A phenylalanine on an exposed β-strand is the only aromatic residue in this site on uL22, a protein of the bacterial large ribosomal subunit. The site comprises that strand, a neighboring helix and nearby loop residues.

Target sequence: MESRATAKFMRVSPRKTRLVARNIDGLPVEDAMNLLRFTPNKPAGVLYDVLRSALANAQQMPGVDVDAMVVKQVVVNEGPSWKRFLPRAQGRATRIKKRTSHITVILAEGQE

Starting 63-residue minibinder: PSLEERARAKAEQLMSELPPEYYNISYRLKKDGDGLLIIIEAFFIEDGIPSVDLLYHDFDKNQ

A model of the two together, with the target as the first chain:
């Protein structure tokens, strides 16, 4: 049984997010959530939100043992850069390029 | 209207634009600097796999 969650358009660095993601890959979901909760950076906060949503979604399935769920895979892809241009008097803040990420967390029931 | 009220209105607009494949759509607001972060949580099932998209939208004081 698998459950998946994807955060789209997150304004976090893909590189920094992958570094945090490596720390949770393969862990039981409860352990991953605790690690992320006590990691004081923005990518960890995003990963926590995504993980929590995937777990909540899995809990709605009949017969699911959430205590047996593990983080099967975390995929971090570069999303579109923020390129909103507004014809405003200042314009400056709306022209700043910001990188985004799409973050996918896949949970599965552990077999070990 | 307050920043929160404007962000709520934007969130509801964005939710109304989502495709009908999504069910149980909700949102929350999170402080992000001088503005708010809109987080839309939209559930769907893809090939029997329970799935959720978390859609993040910045909402600043100038919107």
């Amino acid at each position: 049984m698998e459950s998946r969650a994807t955060a789209k358009f997150m304004r976090v660095s893909p590189r920094k997010t992958r570094l945090v993601a490596r720390n949770i890959d393969g862990l039981p979901v409860e352990d991953a959530m605790n690690l992320l909760r006590f990691t004081p950076n923005k990518p960890a906060g995003v990963l926590y939100d995504v993980l929590r949503s995937a777990l909540a979604n899995a809990q709605q399935m009949p017969g699911v043992d959430v205590d047996a769920m593990v983080v099967k895979q975390v995929v971090v892809n570069e999303g579109p850069s923020w390129k909103r241009f507004l014809p405003r008097a200042q314009g400056r803040a709306t022209r700043i390029k910001k990188r985004t990420s799409h973050i996918t967390v896949i949970l599965a029931e552990g077999q070990e | 209207p307050s920043l929160e009220e404007r962000a709520r209105a934007k969130a509801e607009q964005l939710m109304s634009e989502l495709p009908p494949e999504y069910y149980n759509i909700s949102y929350r607001l999170k402080k992000d600097g001088d503005g708010l972060l809109i987080i839309i949580e939209a559930f769907f099932i893809e090939d029997g796999i329970p799935s959720v998209d978390l859609l993040y939208h910045d909402f600043d004081k100038n919107q």

The binder's third strand pairs with the target backbone at Arg4, Thr6 and Lys8, while its first two strands contact the helix. Each variant changes binder residues in the running best, initially the starting design. None of these binders has been made or assayed, so all structures and outcomes are computed.

## Variant 1: Arg28His/Pro50Asp

Binder Arg28 forms a salt bridge with target Asp49, while Pro50 makes backbone hydrogen bonds to target Arg4 and Asn57 and rests against Met61. For Arg28His/Pro50Asp, the interface is predicted to be weaker. No reliable arrangement of the complex emerges, and the cost could lie in removing either the positive charge or the proline ring.

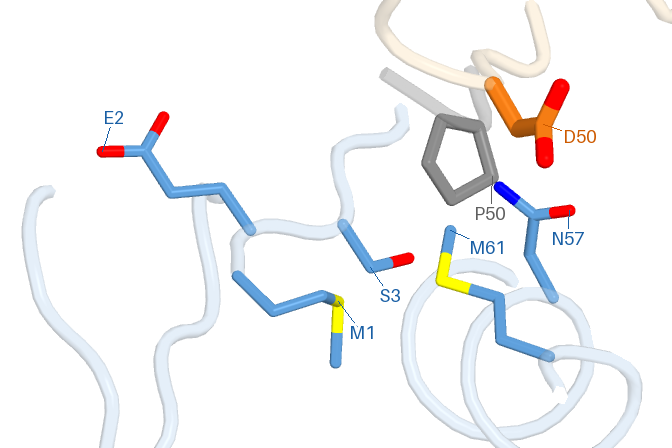
Pro50Asp is shown with the old side chain gray, the new one orange, and target residues, including Asn57 and Met61, blue. The close-ups each come from a single predicted structure, whose polar contacts are dashed; the text counts only contacts that most of the models share.

## Variant 2: Pro50Leu/Val52Phe

Pro50 lies against target Met61, and Val52 pairs with the target strand while touching its Ala5 and helical Ser53. The Pro50Leu/Val52Phe variant is predicted to bind far worse. Its placement is uncertain, but a phenyl ring may be too large for the space between strand and helix.

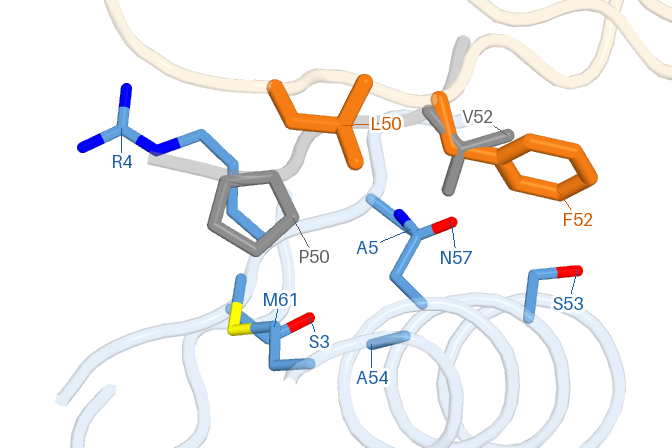
Pro50Leu/Val52Phe is shown with target Ala5, Ser53, Asn57 and Met61.

## Variant 3: Leu54Val

Leu54 hydrogen-bonds to the backbone of target Thr6 and Lys8 and nestles against Ala7, Val50 and Ser53. Leu54Val is predicted to be detrimental to binding relative to the running best. Its contacts cannot be assigned. Valine generally suits strands, so the likelier problem is its shorter reach toward the helix.

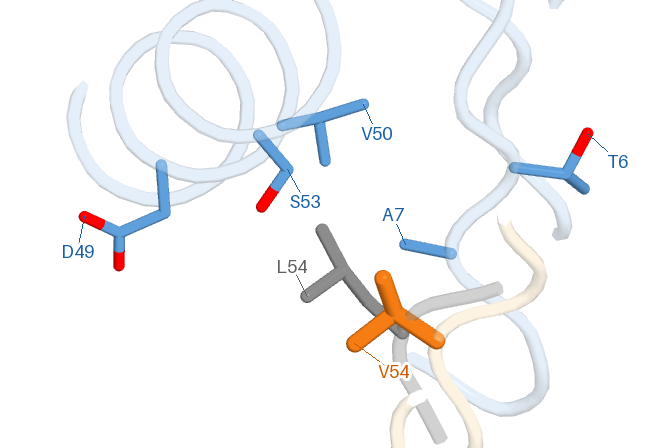
Leu54Val is shown with target Ala7, Val50 and Ser53.

## Variant 4: Phe43Leu/Tyr56Glu

Phe43 leans on target Asn57, while Tyr56 covers target Ala7 and Met10 and bonds to the Lys8 backbone. The affinity of Phe43Leu/Tyr56Glu is estimated to be lower than that of the running best. There is no dependable model of the complex, although a carboxylate would plausibly suit that nonpolar patch poorly.

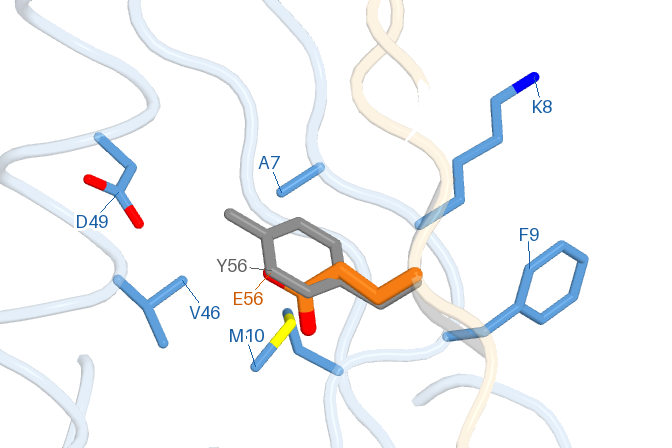
Tyr56Glu, overlaid on the earlier design's pose, is shown with target Ala7, Met10 and Val46.

## Variant 5: Leu55Ile

Leu55 rests against target Lys8. Introducing Leu55Ile gives a predicted improvement in binding, and this becomes the running best. Ile55 meets target Phe9, and binder Asp53 gains packing against target Lys8, although binder Arg28 approaches the like-charged target Arg52. The benefit probably reflects the aromatic contact and the preference of β-branched residues for strands.

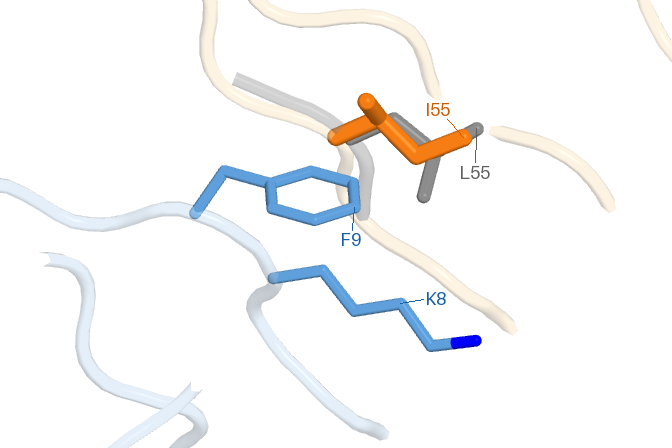
Leu55Ile is shown with target Lys8 and Phe9.

## Variant 6: Ser51Asp/Leu54Ile

Ser51 now only grazes target Arg4 and Asn57, while Leu54 contacts target Ala7 and Ser53. With Ser51Asp/Leu54Ile, the complex is predicted to be far more loosely bound. The binder cannot be placed reliably. Isoleucine, like valine, may be a poor shape for position 54, but the aspartate could also be responsible.

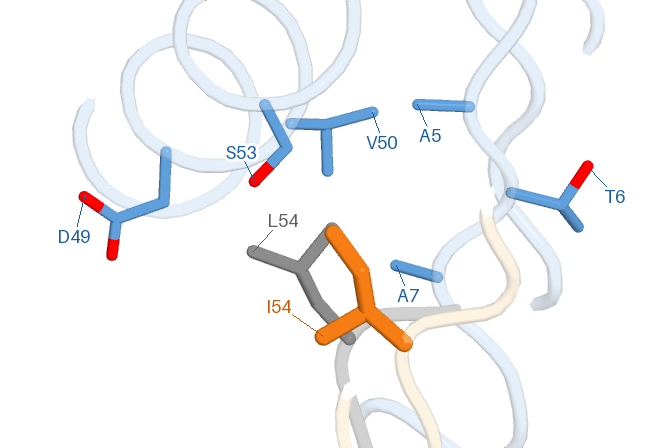
Leu54Ile is shown with target Ala7, Val50 and Ser53.

## Variant 7: Asp47Asn

Asp47 occupies a binder loop and has no persistent target contact. For Asp47Asn, predicted binding is essentially unchanged, and the change is not kept. The asparagine also stays clear of the target, which probably explains the indifference, although binder Ile49 loses contact with target Arg4.

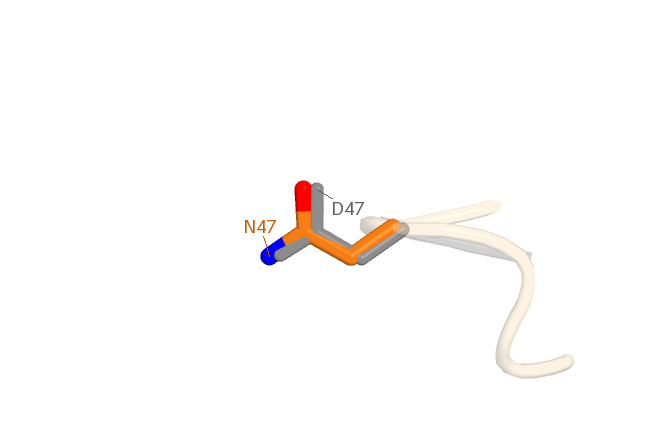
Asp47Asn is shown with no target residue near enough to draw.

## Variant 8: Ser51Gln/Asp58Lys

Ser51 brushes target Arg4 and Asn57, and Asp58 forms a salt bridge with target Arg11. The Ser51Gln/Asp58Lys variant is expected to bind worse. Gln51 remains marginal and Lys58 hardly reaches the arginine, suggesting that repulsion has replaced attraction. Binder Glu46, Ile49 and Pro50 also lose interactions with target Arg4.

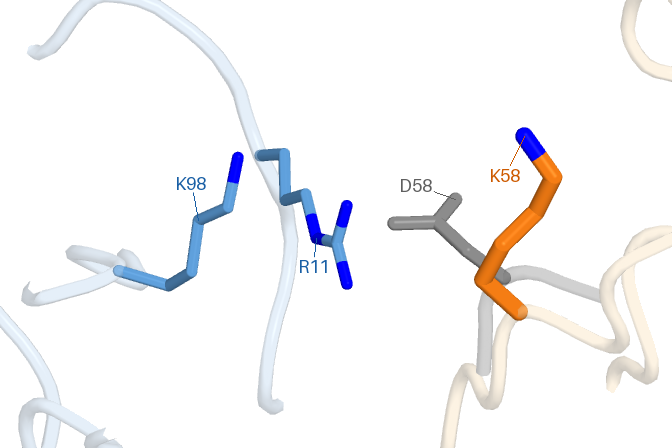
Asp58Lys is shown with target Arg11 and Lys98.

## Variant 9: Glu41Leu/Glu46Gln

On the binder's second strand, Glu41 hydrogen-bonds to target Ser53 and Glu46 pairs with the charge of target Arg4. Glu41Leu/Glu46Gln is predicted to be strongly detrimental to binding. No trustworthy structure results. Leucine cannot supply that side-chain hydrogen bond, nor glutamine the salt bridge, and either loss may matter.

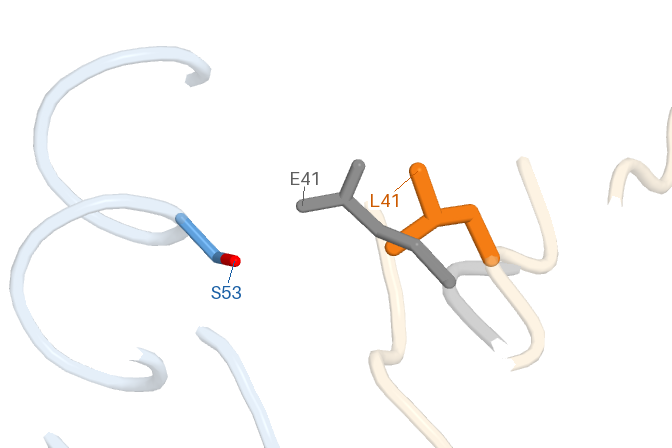
Glu41Leu is shown with target Ser53.

## Variant 10: Pro50Asp/Asp53Tyr

Pro50 contacts target Arg4, Asn57 and Met61, while Asp53 forms a salt bridge with target Lys8. The affinity of Pro50Asp/Asp53Tyr is estimated to be far below that of the running best. Its binding geometry is unresolved, but placing a charge beside methionine and removing an ion pair are both plausible costs.

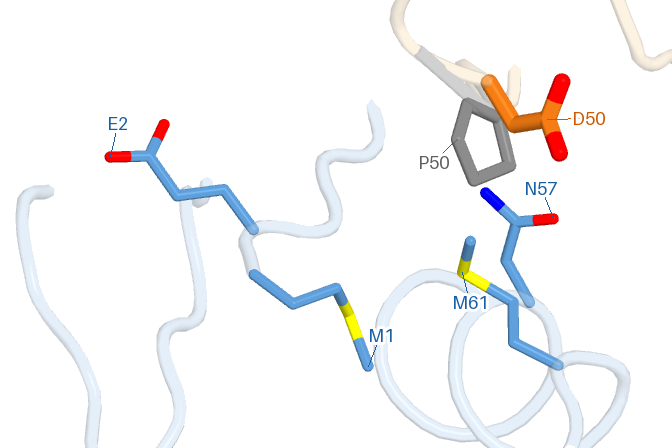
Pro50Asp is shown with target Glu2, Asn57 and Met61.

## Variant 11: Tyr56Phe/Asp58Glu

Tyr56 lies over target Ala7 and Met10, and Asp58 pairs with target Arg11. Introducing Tyr56Phe/Asp58Glu gives no appreciable shift in predicted binding, and neither change is kept. Both replacements preserve these contacts, though binder Leu54 loses target Ala7. The tyrosine hydroxyl and the exact length of the acid appear dispensable.

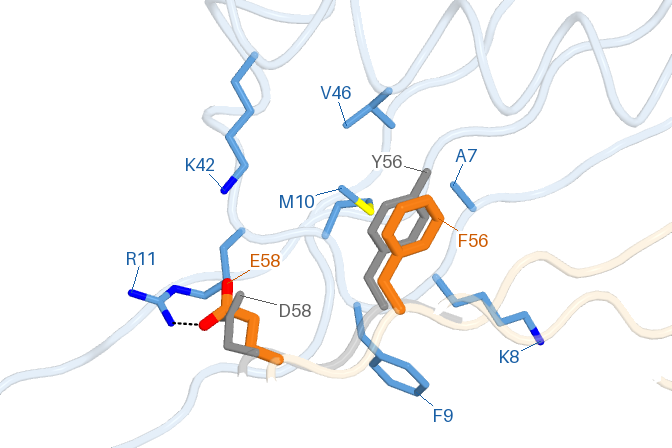
Tyr56Phe/Asp58Glu is shown with target Ala7, Met10 and Arg11.

## Variant 12: Leu54Tyr/Tyr56Phe

Binder Leu54 and Tyr56 both touch target Ala7, and reach target Ser53 and Met10, respectively. With Leu54Tyr/Tyr56Phe, the complex is computed to be much more loosely bound. The new contacts are uncertain. Because Phe56 is tolerated in the preceding variant, crowding by Tyr54 is the likelier cause.

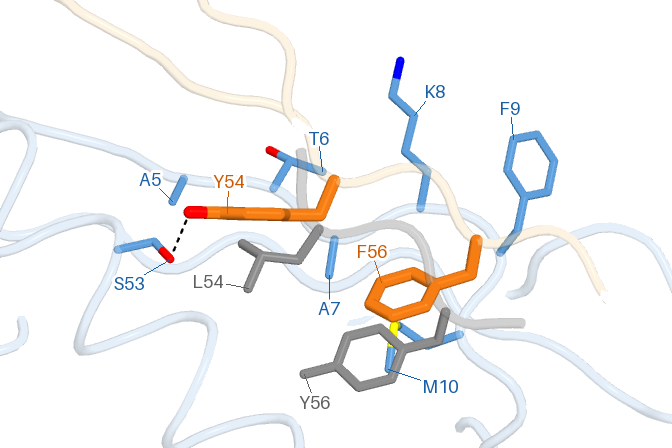
Leu54Tyr/Tyr56Phe is shown with target Ala7, Met10 and Ser53.

## Variant 13: Tyr23Glu/Val52Thr

Tyr23 sits in a binder loop without lasting target contact, while Val52 touches target Ala5 and Ser53. For Tyr23Glu/Val52Thr, the interface is predicted to be stronger, and both changes are carried forward. Thr52 keeps the strand pairing and hydrogen-bonds to target Asn57, which loses its bond to binder Pro50. Binder Ile49 gains target Ser3, while Leu54 loses target Ala7. A hydroxyl on a valine-sized side chain may suit this polar helix face, but Glu23, though making no steady contact, could contribute indirectly.

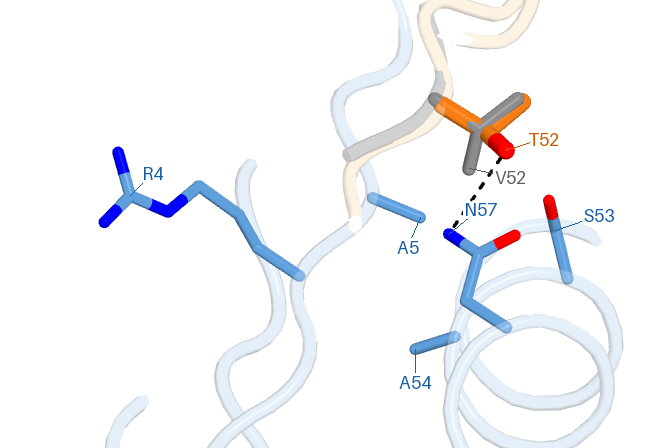
Val52Thr is shown with target Ala5, Ser53 and Asn57.

## Variant 14: Ile49Thr/Ser51Asp

Ile49 lies along target Glu2, Ser3 and Arg4, and Ser51 skims target Arg4 and Asn57. The Ile49Thr/Ser51Asp variant is predicted to bind far worse. Both new residues touch only target Arg4, which loses its salbridge partner, binder Glu46. These losses may outweigh new salt bridges from binder Lys30 and Asp32 to target Asp49 and Lys42.

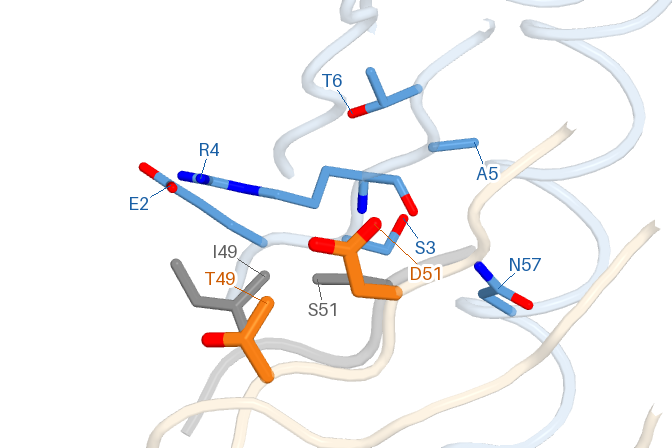
Ile49Thr/Ser51Asp is shown with target Glu2, Ser3 and Arg4.

## Variant 15: Phe43Thr/Thr52Val

Binder Phe43 and Thr52 both engage target Asn57. Phe43Thr/Thr52Val is predicted to be roughly neutral for binding and is not retained. Thr43 scarcely reaches the asparagine, Val52 recovers target Ala5 and Ser53, and binder Lys30 pairs with target Asp49. Gains may offset losses, and the Thr52 hydrogen bond appears not to be essential.

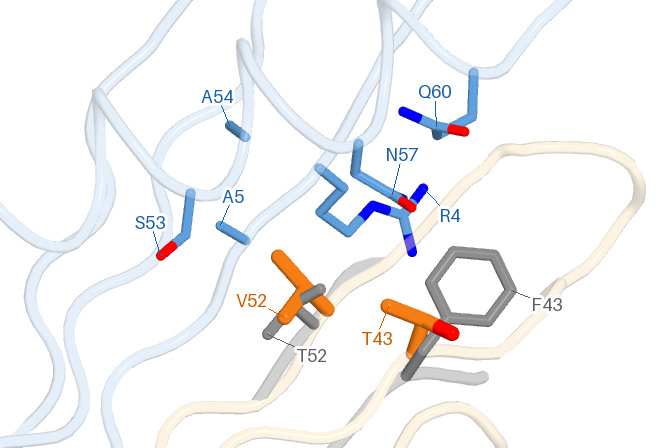
Phe43Thr/Thr52Val is shown with target Ala5, Ser53 and Asn57.

## Variant 16: Pro50Lys/Thr52Trp

Pro50 sits against target Ser3 and Met61, and Thr52 bonds to target Arg4, Thr6 and Asn57. The affinity of Pro50Lys/Thr52Trp is estimated to be far lower than that of the running best. No credible placement is found. As with phenylalanine, bulk at position 52 may obstruct strand pairing, although both variants also remove the proline.

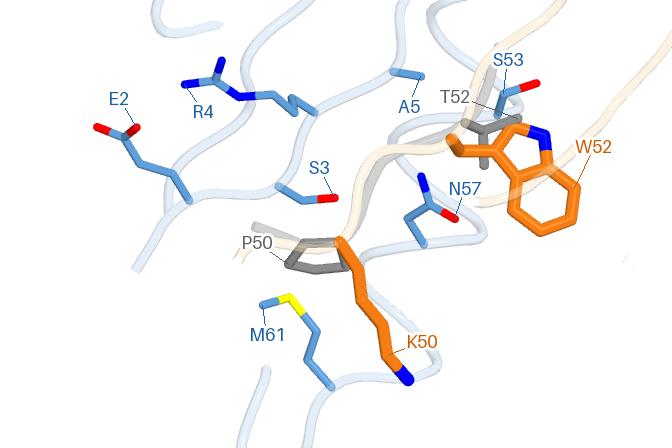
Pro50Lys/Thr52Trp is shown with target Ser3, Ser53, Asn57 and Met61.

## Variant 17: Tyr56Leu/His57Val

Tyr56 covers target Ala7 and Met10, whereas binder His57 has no sustained target contact. Introducing Tyr56Leu/His57Val gives a predicted improvement in binding, and both changes are kept. Leu56 retains the backbone bond to target Lys8 and fits against that residue, Met10 and Val46. Binder Lys30 and Asp32 gain salt bridges to target Asp49 and Lys42, and Thr52 meets target Ser53. Leucine may fit better against the helix, while Val57, still without steady contact, may stabilize the strand; their contributions cannot be separated.

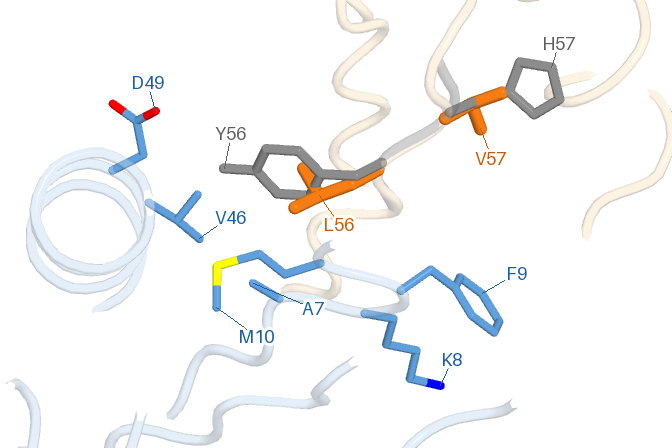
Tyr56Leu/His57Val is shown with target Lys8, Met10 and Val46.

## What the target favors

The best design overall carries Tyr23Glu/Val52Thr/Leu55Ile/Tyr56Leu/His57Val and is predicted to bind far better than the starting design.

Final sequence: PSLEERARAKAEQLMSELPPEYENISYRLKKDGDGLLIIIEAFFIEDGIPSTDLILVDFDKNQ

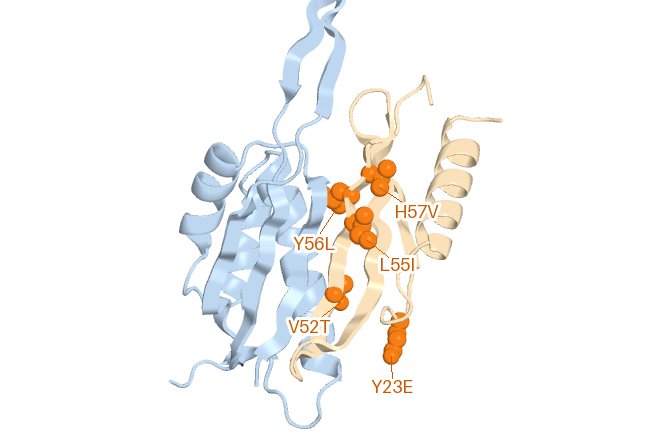
The final complex is shown with the target pale blue, the binder pale orange, and side chains that differ from the start as orange spheres.

The predictions favor a binder strand whose positions 50, 52, 54 and 56 pair with the backbone of target Arg4, Thr6 and Lys8. Its preferred side chains are proline at 50, compact threonine or valine at 52, leucine at 54, isoleucine at 55 against target Phe9, and a hydrophobic residue such as leucine at 56. Of these preferences, only those at 54 and 55 rest on isolated changes.

Around this strand, the models favor keeping binder Ile49, acids at 46, 53 and 58 opposite target Arg4, Lys8 and Arg11, and complementary charges facing target Asp49 and Lys42. They disfavor shortening Leu54 and, on evidence from paired changes, aromatic bulk at 52 or 54, replacing Pro50, aspartate at 51, glutamate at 56, lysine at 58, and removing the acids at 41 and 46 together.